# Reading a Nanobody Interface on an RRM Domain-Containing Protein from Naegleria

Target, the RRM domain-containing protein: MQNNTSMMKQRLNEEKDKDPEFLKRTICVLELPFVVDEQQVGNFFKKCDGGVKRLEIIRSGALVFSAAFVEFNKQKGKKKAIELSEKVGQEYDVIILSSEDFLEDKIPTRKEASKSAGSKNTTGGPCKNQ

Starting nanobody, numbered straight along the chain: QVQLVESGGGLVQPGGRLRLSCAASGFTRPVRDTQWYRQSPGTERELVAAILSGWGVIDYGDSVKGRFTISRDNAKTTVYLEMNSLKPEDTATYYCSAIQGGRQYWGRGTQVTVSS

Computed backbone of the complex, before any changes:
């Protein structure tokens, strides 16, 4: 995670320099299991409003976890993902935050969810059919 | 107490097969994300197989692809590693690992030895 932070900030700033609206459509996902790939992350968010435009997974060294940024086609998709972030993070063991908050080092602390054990479908994602 | 217990290791001839089991207990939520690792003396621990049910992922290390199968018995909360066509290079201590709440948990390991 620590080495991933520096690499992710560099990548986010590079994309921001190409498109000033990039951050407005983009979230960061932290503490991803290392073996999760772009296809799985894309599927995880595919039902957010307008869908995923693209994403990038940041892997650094021998870290057990990776990180990713996810750019949605619409700001509404990002806003929906952020609105659900506390619930999703508790249910799927990831940290989701805005790219702006990530760049400002405003990373939320993980809070252990009250027990909702085993009630969630394994292939669900943060954005349902809404 | 959170616990992962591996079983099923042993001595087997080349070309043989074994089935490893990983039983989880004491977790506050059902374990959905389980991995198998292995390590030989003097080497780094390497990923063998992963079943990440929350993410819909099943994956294998390149050296075991096509020979090993990871699976899960939801009724018993047990994860299995079916190992076929075993080679001397597969000799290692095999560890079960689970990921929950941003933490990685480990079992104590079970020895697999492939030798004539």
């Amino acid at each position: 995670m620590q080495n991933n932070t520096s690499m992710m900030k560099q990548r986010l700033n590079e994309e921001k320099d190409k498109d000033p609206e990039f951050l407005k459509r983009t979230i960061c996902v932290l503490e991803l299991p290392f073996v999760v790939d772009e296809q799985q992350v894309g599927n995880f968010f595919k039902k957010c409003d307008g869908g995923v435009k693209r994403l990038e997974i940041i892997r650094s060294g021998a870290l057990v976890f990776s990180a990713a940024f996810v750019e949605f086609n619409k700001q509404k998709g990002k806003k929906k993902a952020i609105e659900l972030s506390e619930k999703v993070g508790q249910e799927y063991d990831v940290i989701i935050l805005s790219s702006e908050d990530f760049l400002e080092d405003k990373i939320p602390t993980r809070k252990e969810a009250s027990k909702s054990a085993g009630s969630k479908n394994t292939t669900g994602g943060p954005c349902k059919n809404q | 107490q959170v616990q992962l217990v591996e079983s099923g290791g042993g001595l087997v001839q080349p070309g043989g097969r074994l089935r490893l089991s990983c039983a989880a207990s004491g977790f506050t939520r059902p374990v959905r994300d389980t991995q198998w690792y292995r390590q030989s003396p003097g080497t780094e621990r390497e990923l063998v197989a992963a079943i990440l049910s929350g993410w819909g992922v099943i994956d294998y290390g390149d050296s075991v692809k096509g020979r090993f199968t990871i699976s899960r018995d939801n009724a018993k909360t047990t994860v299995y590693l079916e190992m076929n066509s075993l080679k001397p290079e597969d000799t290692a201590t095999y560890y079960c690992s689970a990921i929950q709440g941003g933490r990685q948990y480990w079992g104590r390991g079970t020895q697999v030895t492939v030798s004539s």

Every structure here is computed, and every verdict on binding is inferred from those structures; nothing has been measured.

## Tyr55, Arg101 and Ala104

What happens when the first mutant puts tyrosine in place of Trp55 in CDR2, and arginine in place of Gly101 and alanine in place of Gln104 in CDR3? It is expected to be a much stronger binder than the starting design, and becomes the template. Trp55 packs across the target's Leu32, Pro33, Val36, Val41, Phe44 and Val94. Tyr55 covers less, keeping Pro33, Val36 and Phe44, but adds Tyr92 and a hydrogen bond to its backbone. Arg101 keeps the loop's backbone bond to Asp93 and packs against Arg110, while Ala104 still meets Val64. Tyrosine, both aromatic and polar, plausibly suits this mixed surface, though the three substitutions cannot be separated.

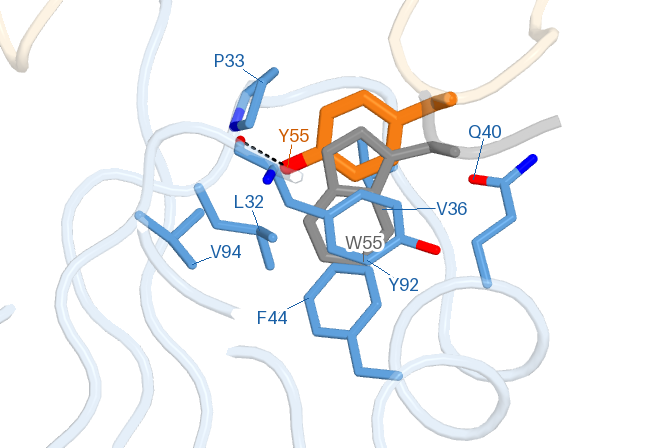
Tyrosine in place of Trp55, with the old side chain gray, the new one orange and target residues including Pro33, Phe44 and Tyr92 blue. In every panel, a dashed line is a polar contact in that particular model; the text goes by what most predictions agree on, which may be fewer bonds.

## Arg50, Ala102 and Lys103

Can the template take arginine in place of Ala50 in CDR2, with alanine in place of Gly102 and lysine in place of Arg103 in CDR3? The combination is predicted to destabilize the complex severely, so the template stands. Ala50 packs on the target's Val35, and Gly102 and Arg103 make only slight contacts. The mutant's placement is too uncertain to read new contacts. Arginine's charge may sit poorly beside a greasy valine, but the blame cannot be assigned.

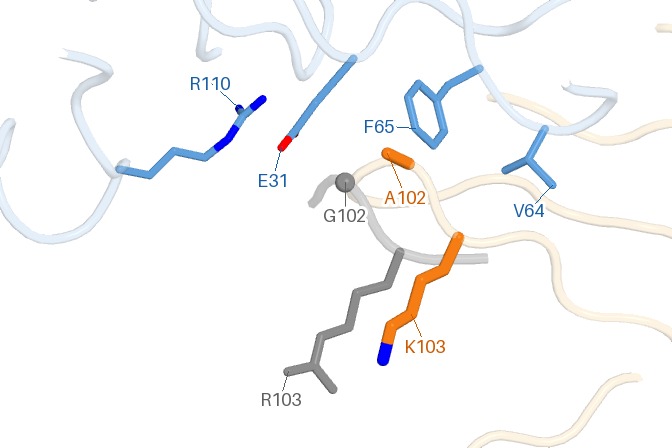
Alanine in place of Gly102 and lysine in place of Arg103, near the target's Glu31, Val64, Phe65 and Arg110.

## Asn59, Arg99 and Ala102

How does the template respond to asparagine in place of Asp59 in CDR2, arginine in place of Ile99 and alanine in place of Gly102? Predicted affinity falls sharply, and the mutant is dropped. Yet Arg99 gains plenty: a salt bridge with the target's Asp93 and hydrogen bonds to the backbones of Glu31, Tyr92 and Asp93, besides packing on Pro33, Val64 and Phe65. It also lies near Arg110, a like charge, which may offset some of the gain. Nearby, the binder's Tyr37 loses Val64.

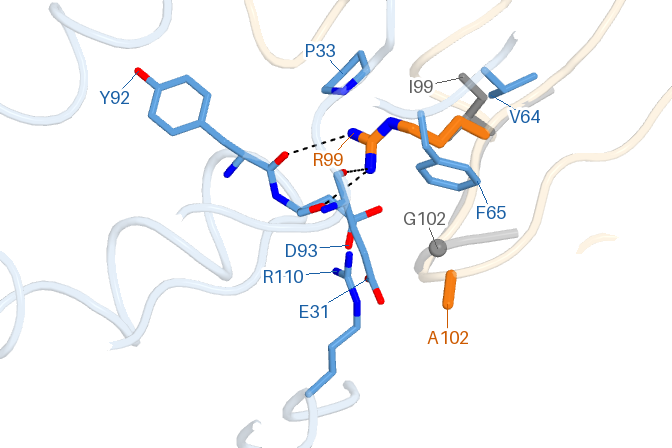
Arginine in place of Ile99 and alanine in place of Gly102, beside target residues including Glu31, Phe65, Asp93 and Arg110.

## Thr102

What does threonine do in place of Gly102, with nothing else altered? This single substitution is predicted to be strongly deleterious, and the template is kept. Glycine has only light contact with the target's Met1, Glu31, Phe65 and Arg110, so little packing is at stake. With threonine, the model no longer settles on a reliable placement. Glycine is the smallest and most flexible residue, and the loop may need that here.

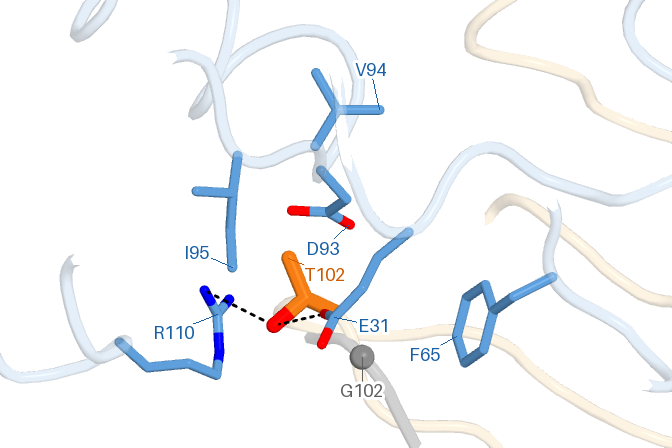
Threonine in place of Gly102, near target residues including Glu31, Phe65, Asp93 and Arg110.

## Arg52, Ile55 and Ile102

Suppose CDR2 receives arginine in place of Leu52 and isoleucine in place of Tyr55, while CDR3 receives isoleucine in place of Gly102. Is the mutant better? It is expected to be a far weaker binder, leaving the template unchanged. The whole binder shifts to a different pose. Arg52 trades packing on the target's Pro33 and Val35 for a salt bridge with Asp37 and a bond to Val35's backbone. Ile55 loses steady contact, while Ile102 packs among Leu32, Val36, Gln40, Phe44, Tyr92 and Val94. A greasy side chain at 102 may compete for the surface that Tyr55 covers.

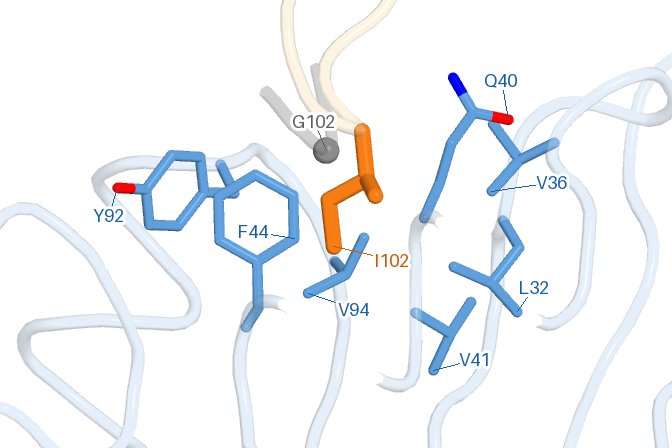
Isoleucine in place of Gly102, the old binder laid onto the new pose, with target residues including Val36, Phe44 and Tyr92.

## Ser29, Lys32 and Met52

Would serine in place of Arg29 and lysine in place of Arg32, both in CDR1, work alongside methionine in place of Leu52? The trio is predicted to be highly deleterious, and the template carries on. Arg29's salt bridge with the target's Glu112 disappears, as serine has no charge to offer. Arg32's hydrogen bond to Glu91's backbone fades to slight contact with lysine. Met52 still packs on Pro33 and Val35, so the visible losses lie in CDR1.

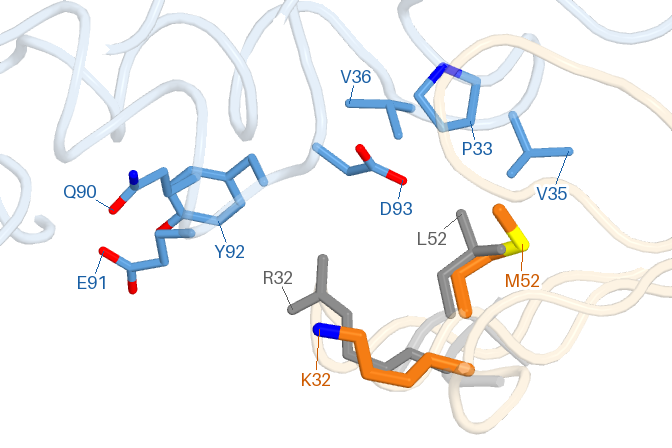
Methionine in place of Leu52 and lysine in place of Arg32, near target residues including Pro33, Val35 and Glu91.

## Val32, Trp55 and Gly101

Now try valine in place of Arg32, tryptophan in place of Tyr55 and glycine in place of Arg101: where does predicted affinity go? It falls steeply, and the template holds its place. Val32, without a polar side chain, cannot replace the bond to Glu91's backbone. Trp55 regains the target's Leu32 and Val41 but gives up Tyr92, both its packing and its backbone bond. Gly101 keeps the backbone bond to Asp93 but loses the packing on Arg110. Losses at all three sites could contribute.

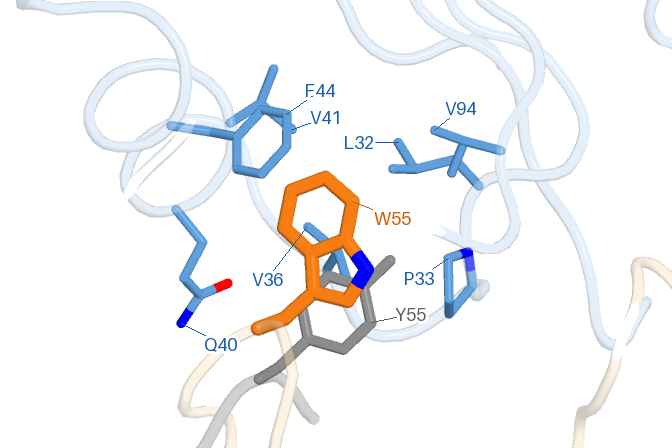
Tryptophan in place of Tyr55, among target residues including Leu32, Val36, Val41 and Phe44.

## Ser59, Phe99 and Leu101

Does the template gain from serine in place of Asp59, phenylalanine in place of Ile99 and leucine in place of Arg101? No: the mutant is predicted to bind much more weakly and is set aside. Ile99 packs on the target's Pro33, Val64 and Phe65, while residue 101 bonds Asp93 through its backbone and packs on Arg110. None of these contacts can be confirmed in the mutant, whose placement is unreliable. Phenylalanine's larger ring may not fit where isoleucine does, but this mutant cannot isolate it.

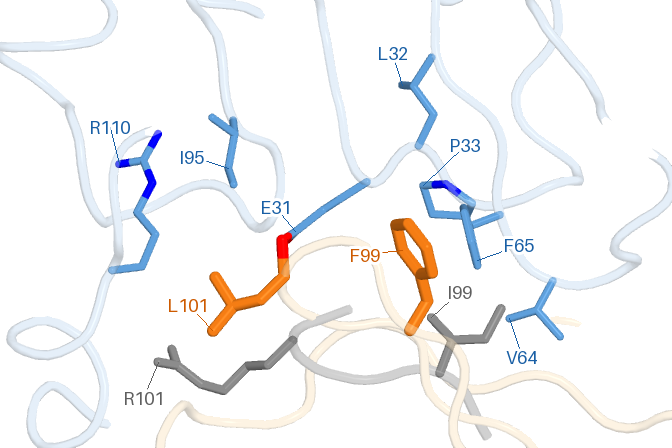
Phenylalanine in place of Ile99 and leucine in place of Arg101, near target residues including Pro33, Val64, Phe65 and Arg110.

## Tyr29, Ser50 and Trp102

What becomes of the complex with tyrosine in place of Arg29, serine in place of Ala50 and tryptophan in place of Gly102? It is predicted to be heavily destabilized, so the template remains. At stake are Arg29's salt bridge with the target's Glu112 and Ala50's packing on Val35; no dependable pose shows what replaces them. Tryptophan is the bulkiest residue and may crowd a site where glycine only grazes the target.

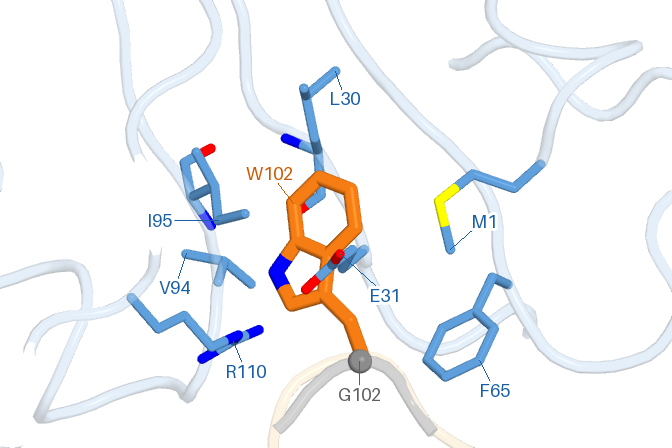
Tryptophan in place of Gly102, the mutant laid onto the earlier pose, with target residues including Glu31, Phe65 and Arg110.

## Met52, Ser57 and Tyr103

How does the template fare with methionine in place of Leu52, serine in place of Val57 in CDR2 and tyrosine in place of Arg103? The mutant is expected to be a far weaker binder and goes no further. The contacts don't explain why. Met52 still packs on the target's Pro33 and Val35, Tyr103 touches Phe65 as lightly as Arg103 does, and Ser57 even gains a hydrogen bond to Gln40.

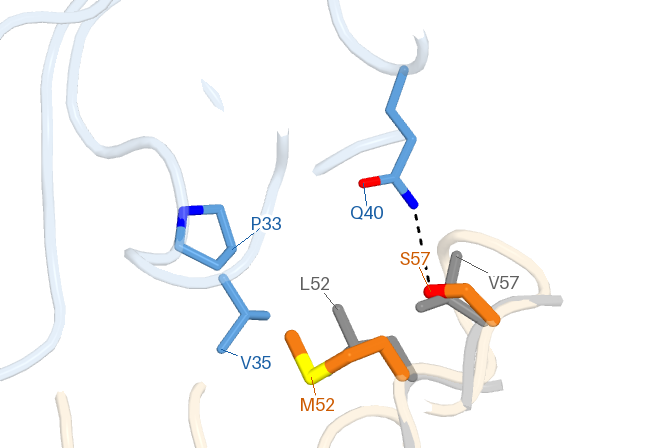
Methionine in place of Leu52 and serine in place of Val57, the old binder laid onto the new pose, with the target's Pro33, Val35 and Gln40.

## Ile33, Asn54 and Thr57

Can isoleucine in place of Asp33 in CDR1 combine with asparagine in place of Gly54 and threonine in place of Val57, both in CDR2? The combination is predicted to be beneficial, and it becomes the new template. Asp33 sits near the target's Asp93, a like charge; Ile33 removes that and lightly touches Pro33. Asn54 bonds to Glu91's backbone, Thr57 bonds to Gln40, and Arg32 adds Gln90's backbone. Ala50 loses Val35. Less repulsion and more polar contact may together account for the gain.

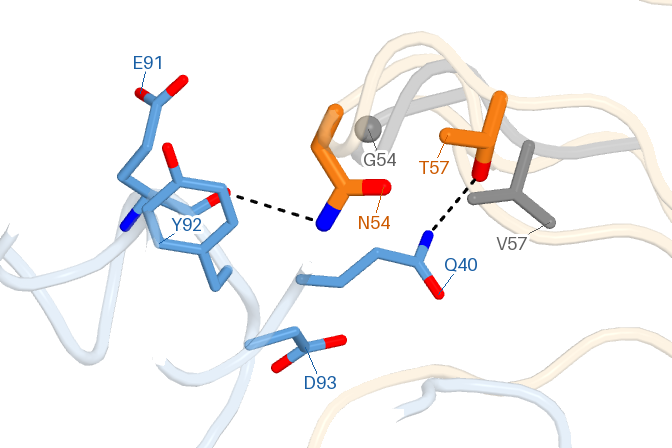
Asparagine in place of Gly54 and threonine in place of Val57, near the target's Gln40, Glu91, Tyr92 and Asp93.

## Trp55, Ile57 and Gly101

With this template, what do tryptophan in place of Tyr55, isoleucine in place of Thr57 and glycine in place of Arg101 bring? Predicted affinity falls, and the substitutions are not carried forward. Trp55 keeps the bond to Tyr92's backbone and gains the target's Leu32, but drops Pro33. Ile57 swaps the hydrogen bond with Gln40 for packing, and Gly101 loses its packing on Arg110. Elsewhere Arg29, Tyr37 and Ala50 gain contacts, so the tally alone doesn't explain the decline.

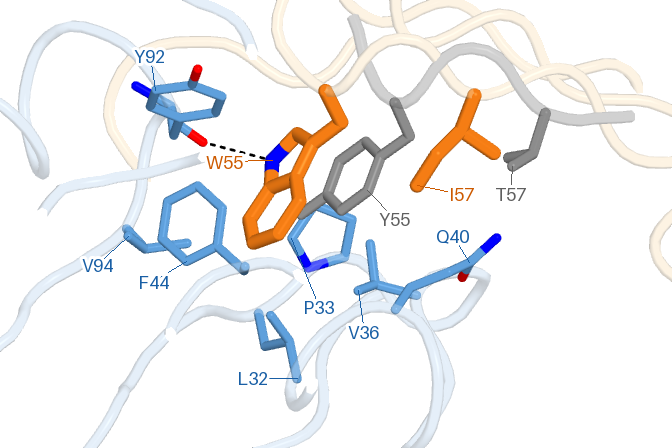
Tryptophan in place of Tyr55 and isoleucine in place of Thr57, with target residues including Leu32, Gln40, Phe44 and Tyr92.

## Met32, Phe52 and Tyr102

Is there room for methionine in place of Arg32, phenylalanine in place of Leu52 and tyrosine in place of Gly102? The mutant is predicted to be strongly deleterious, and the template survives. Arg32 bonds to the backbones of the target's Gln90 and Glu91, and Leu52 packs on Pro33 and Val35. The new pose is too doubtful to show their fate. Methionine lacks arginine's charge and hydrogen-bonding groups, one possible cost among three.

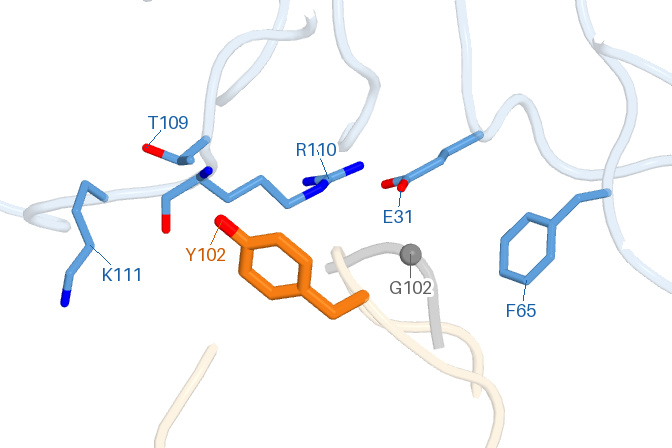
Tyrosine in place of Gly102, the mutant laid onto the earlier pose, with target residues including Glu31, Phe65 and Arg110.

## Leu99

What if leucine stands in place of Ile99, and nothing else moves? The substitution is predicted to stabilize the complex, and leucine joins the template. Both side chains pack on the target's Pro33, Val64 and Phe65. The visible difference is next door, where Gly102's backbone gains a hydrogen bond to Glu31. Leucine is the same size but differently branched, which may let the loop settle better.

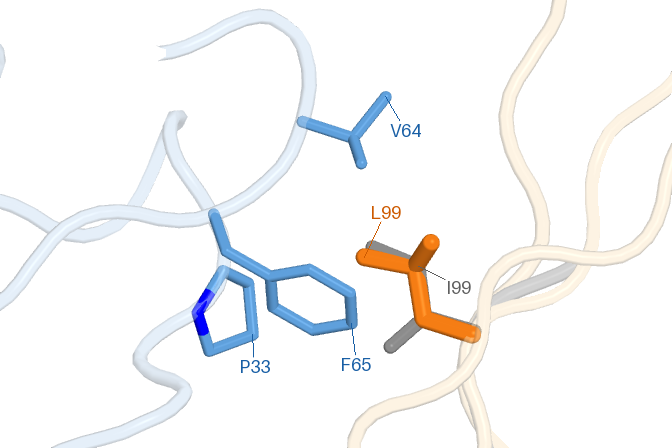
Leucine in place of Ile99, against the target's Pro33, Val64 and Phe65.

## Ser59

Does it matter if serine takes the place of Asp59, alone? It is predicted to be neutral, and the template keeps its aspartate. Either residue only grazes the target's Val35, so the lost charge seems to have little to act on.

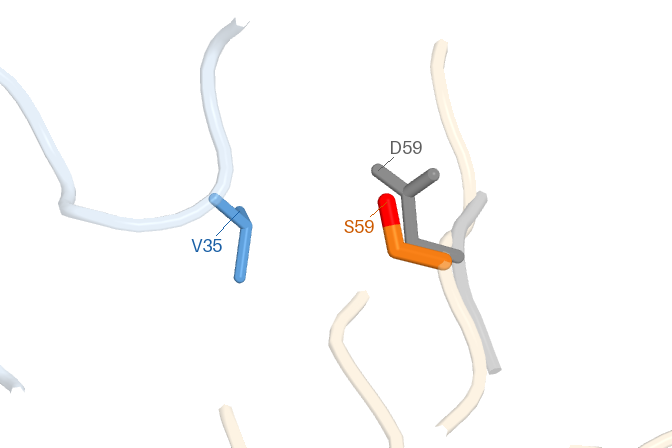
Serine in place of Asp59, near the target's Val35.

## Phe52, Ile57 and Pro59

What follows from three substitutions in CDR2: phenylalanine in place of Leu52, isoleucine in place of Thr57 and proline in place of Asp59? A much weaker binder is expected, and the template is untouched. Phe52 still packs on the target's Pro33 and Val35, but Ile57, which is nonpolar, loses the hydrogen bond to Gln40. Pro59 has no steady contact, and the binder's Tyr37 and Trp106 both lose Val64. Proline's rigidity may disturb the strand, though the cause is not isolated.

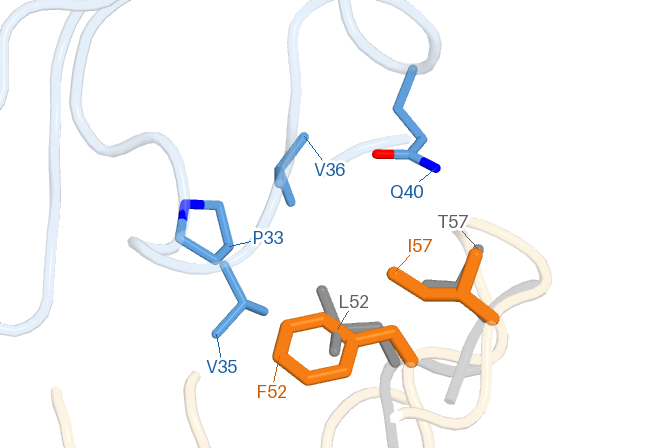
Phenylalanine in place of Leu52 and isoleucine in place of Thr57, near the target's Pro33, Val35, Val36 and Gln40.

## Ala33, Phe99 and Gln101

Where does the template go with alanine in place of Ile33, phenylalanine in place of Leu99 and glutamine in place of Arg101? Downward, and far: the complex is predicted to be strongly destabilized, and the template stays. Leu99 packs on the target's Pro33, Val64 and Phe65; Arg101 packs on Arg110 and bonds to Lys111's backbone, while its own backbone bonds Asp93. No trustworthy pose shows what survives. Phenylalanine's bulk may again be a problem, but it again arrives in company.

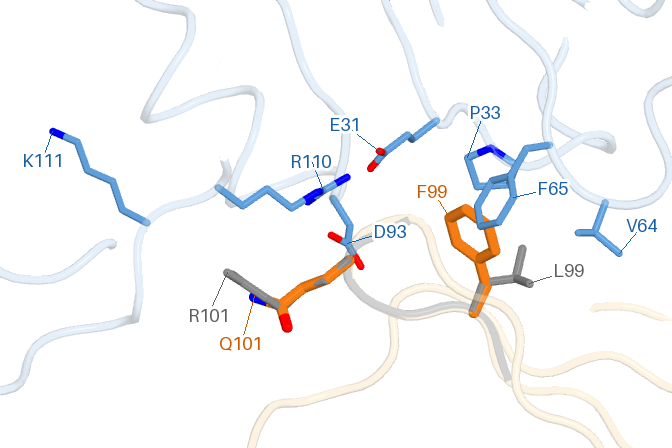
Glutamine in place of Arg101 and phenylalanine in place of Leu99, the mutant laid onto the earlier pose, with target residues including Phe65, Asp93 and Arg110.

## The best design

The final template, with Ile33, Asn54, Tyr55, Thr57, Leu99, Arg101 and Ala104, is the best of all, and is predicted to bind far more strongly than the start.

Final nanobody: QVQLVESGGGLVQPGGRLRLSCAASGFTRPVRITQWYRQSPGTERELVAAILSNYGTIDYGDSVKGRFTISRDNAKTTVYLEMNSLKPEDTATYYCSALQRGRAYWGRGTQVTVSS

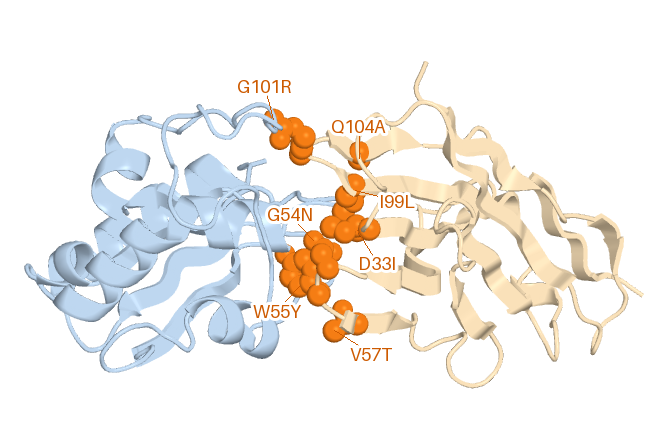
The whole final complex, target pale blue and binder pale orange, with side chains that differ from the start as orange spheres.

## What this target wants from a binder

Which positions carry the predicted interface? In CDR2, the predictions favor an aromatic residue with a polar group at 55: tyrosine packs on the target's Pro33, Val36, Phe44 and Tyr92 and bonds to Tyr92's backbone. Both returns to tryptophan fare worse, though always in company. Leucine at 52 suits Pro33 and Val35; methionine and phenylalanine keep that packing, yet appear only in losing combinations. Asparagine at 54 and threonine at 57 add polar contacts, but serine's similar bond at 57 does not rescue its mutant.

In CDR3, leucine at 99 is the clearest gain, since it is tested alone; arginine and phenylalanine there appear only in weaker mutants. Glycine at 102 is best left alone: threonine by itself is very costly, and every other replacement sits in a failing combination. Arginine at 101 is favored, with less certainty, for reaching Arg110 and Lys111.

In CDR1, arginine at 32 bonds to the backbones of Gln90 and Glu91, and no mutant without it does well. An acidic residue at 33 is probably worth avoiding near Asp93. Position 59 tolerates serine, so effort is better spent elsewhere.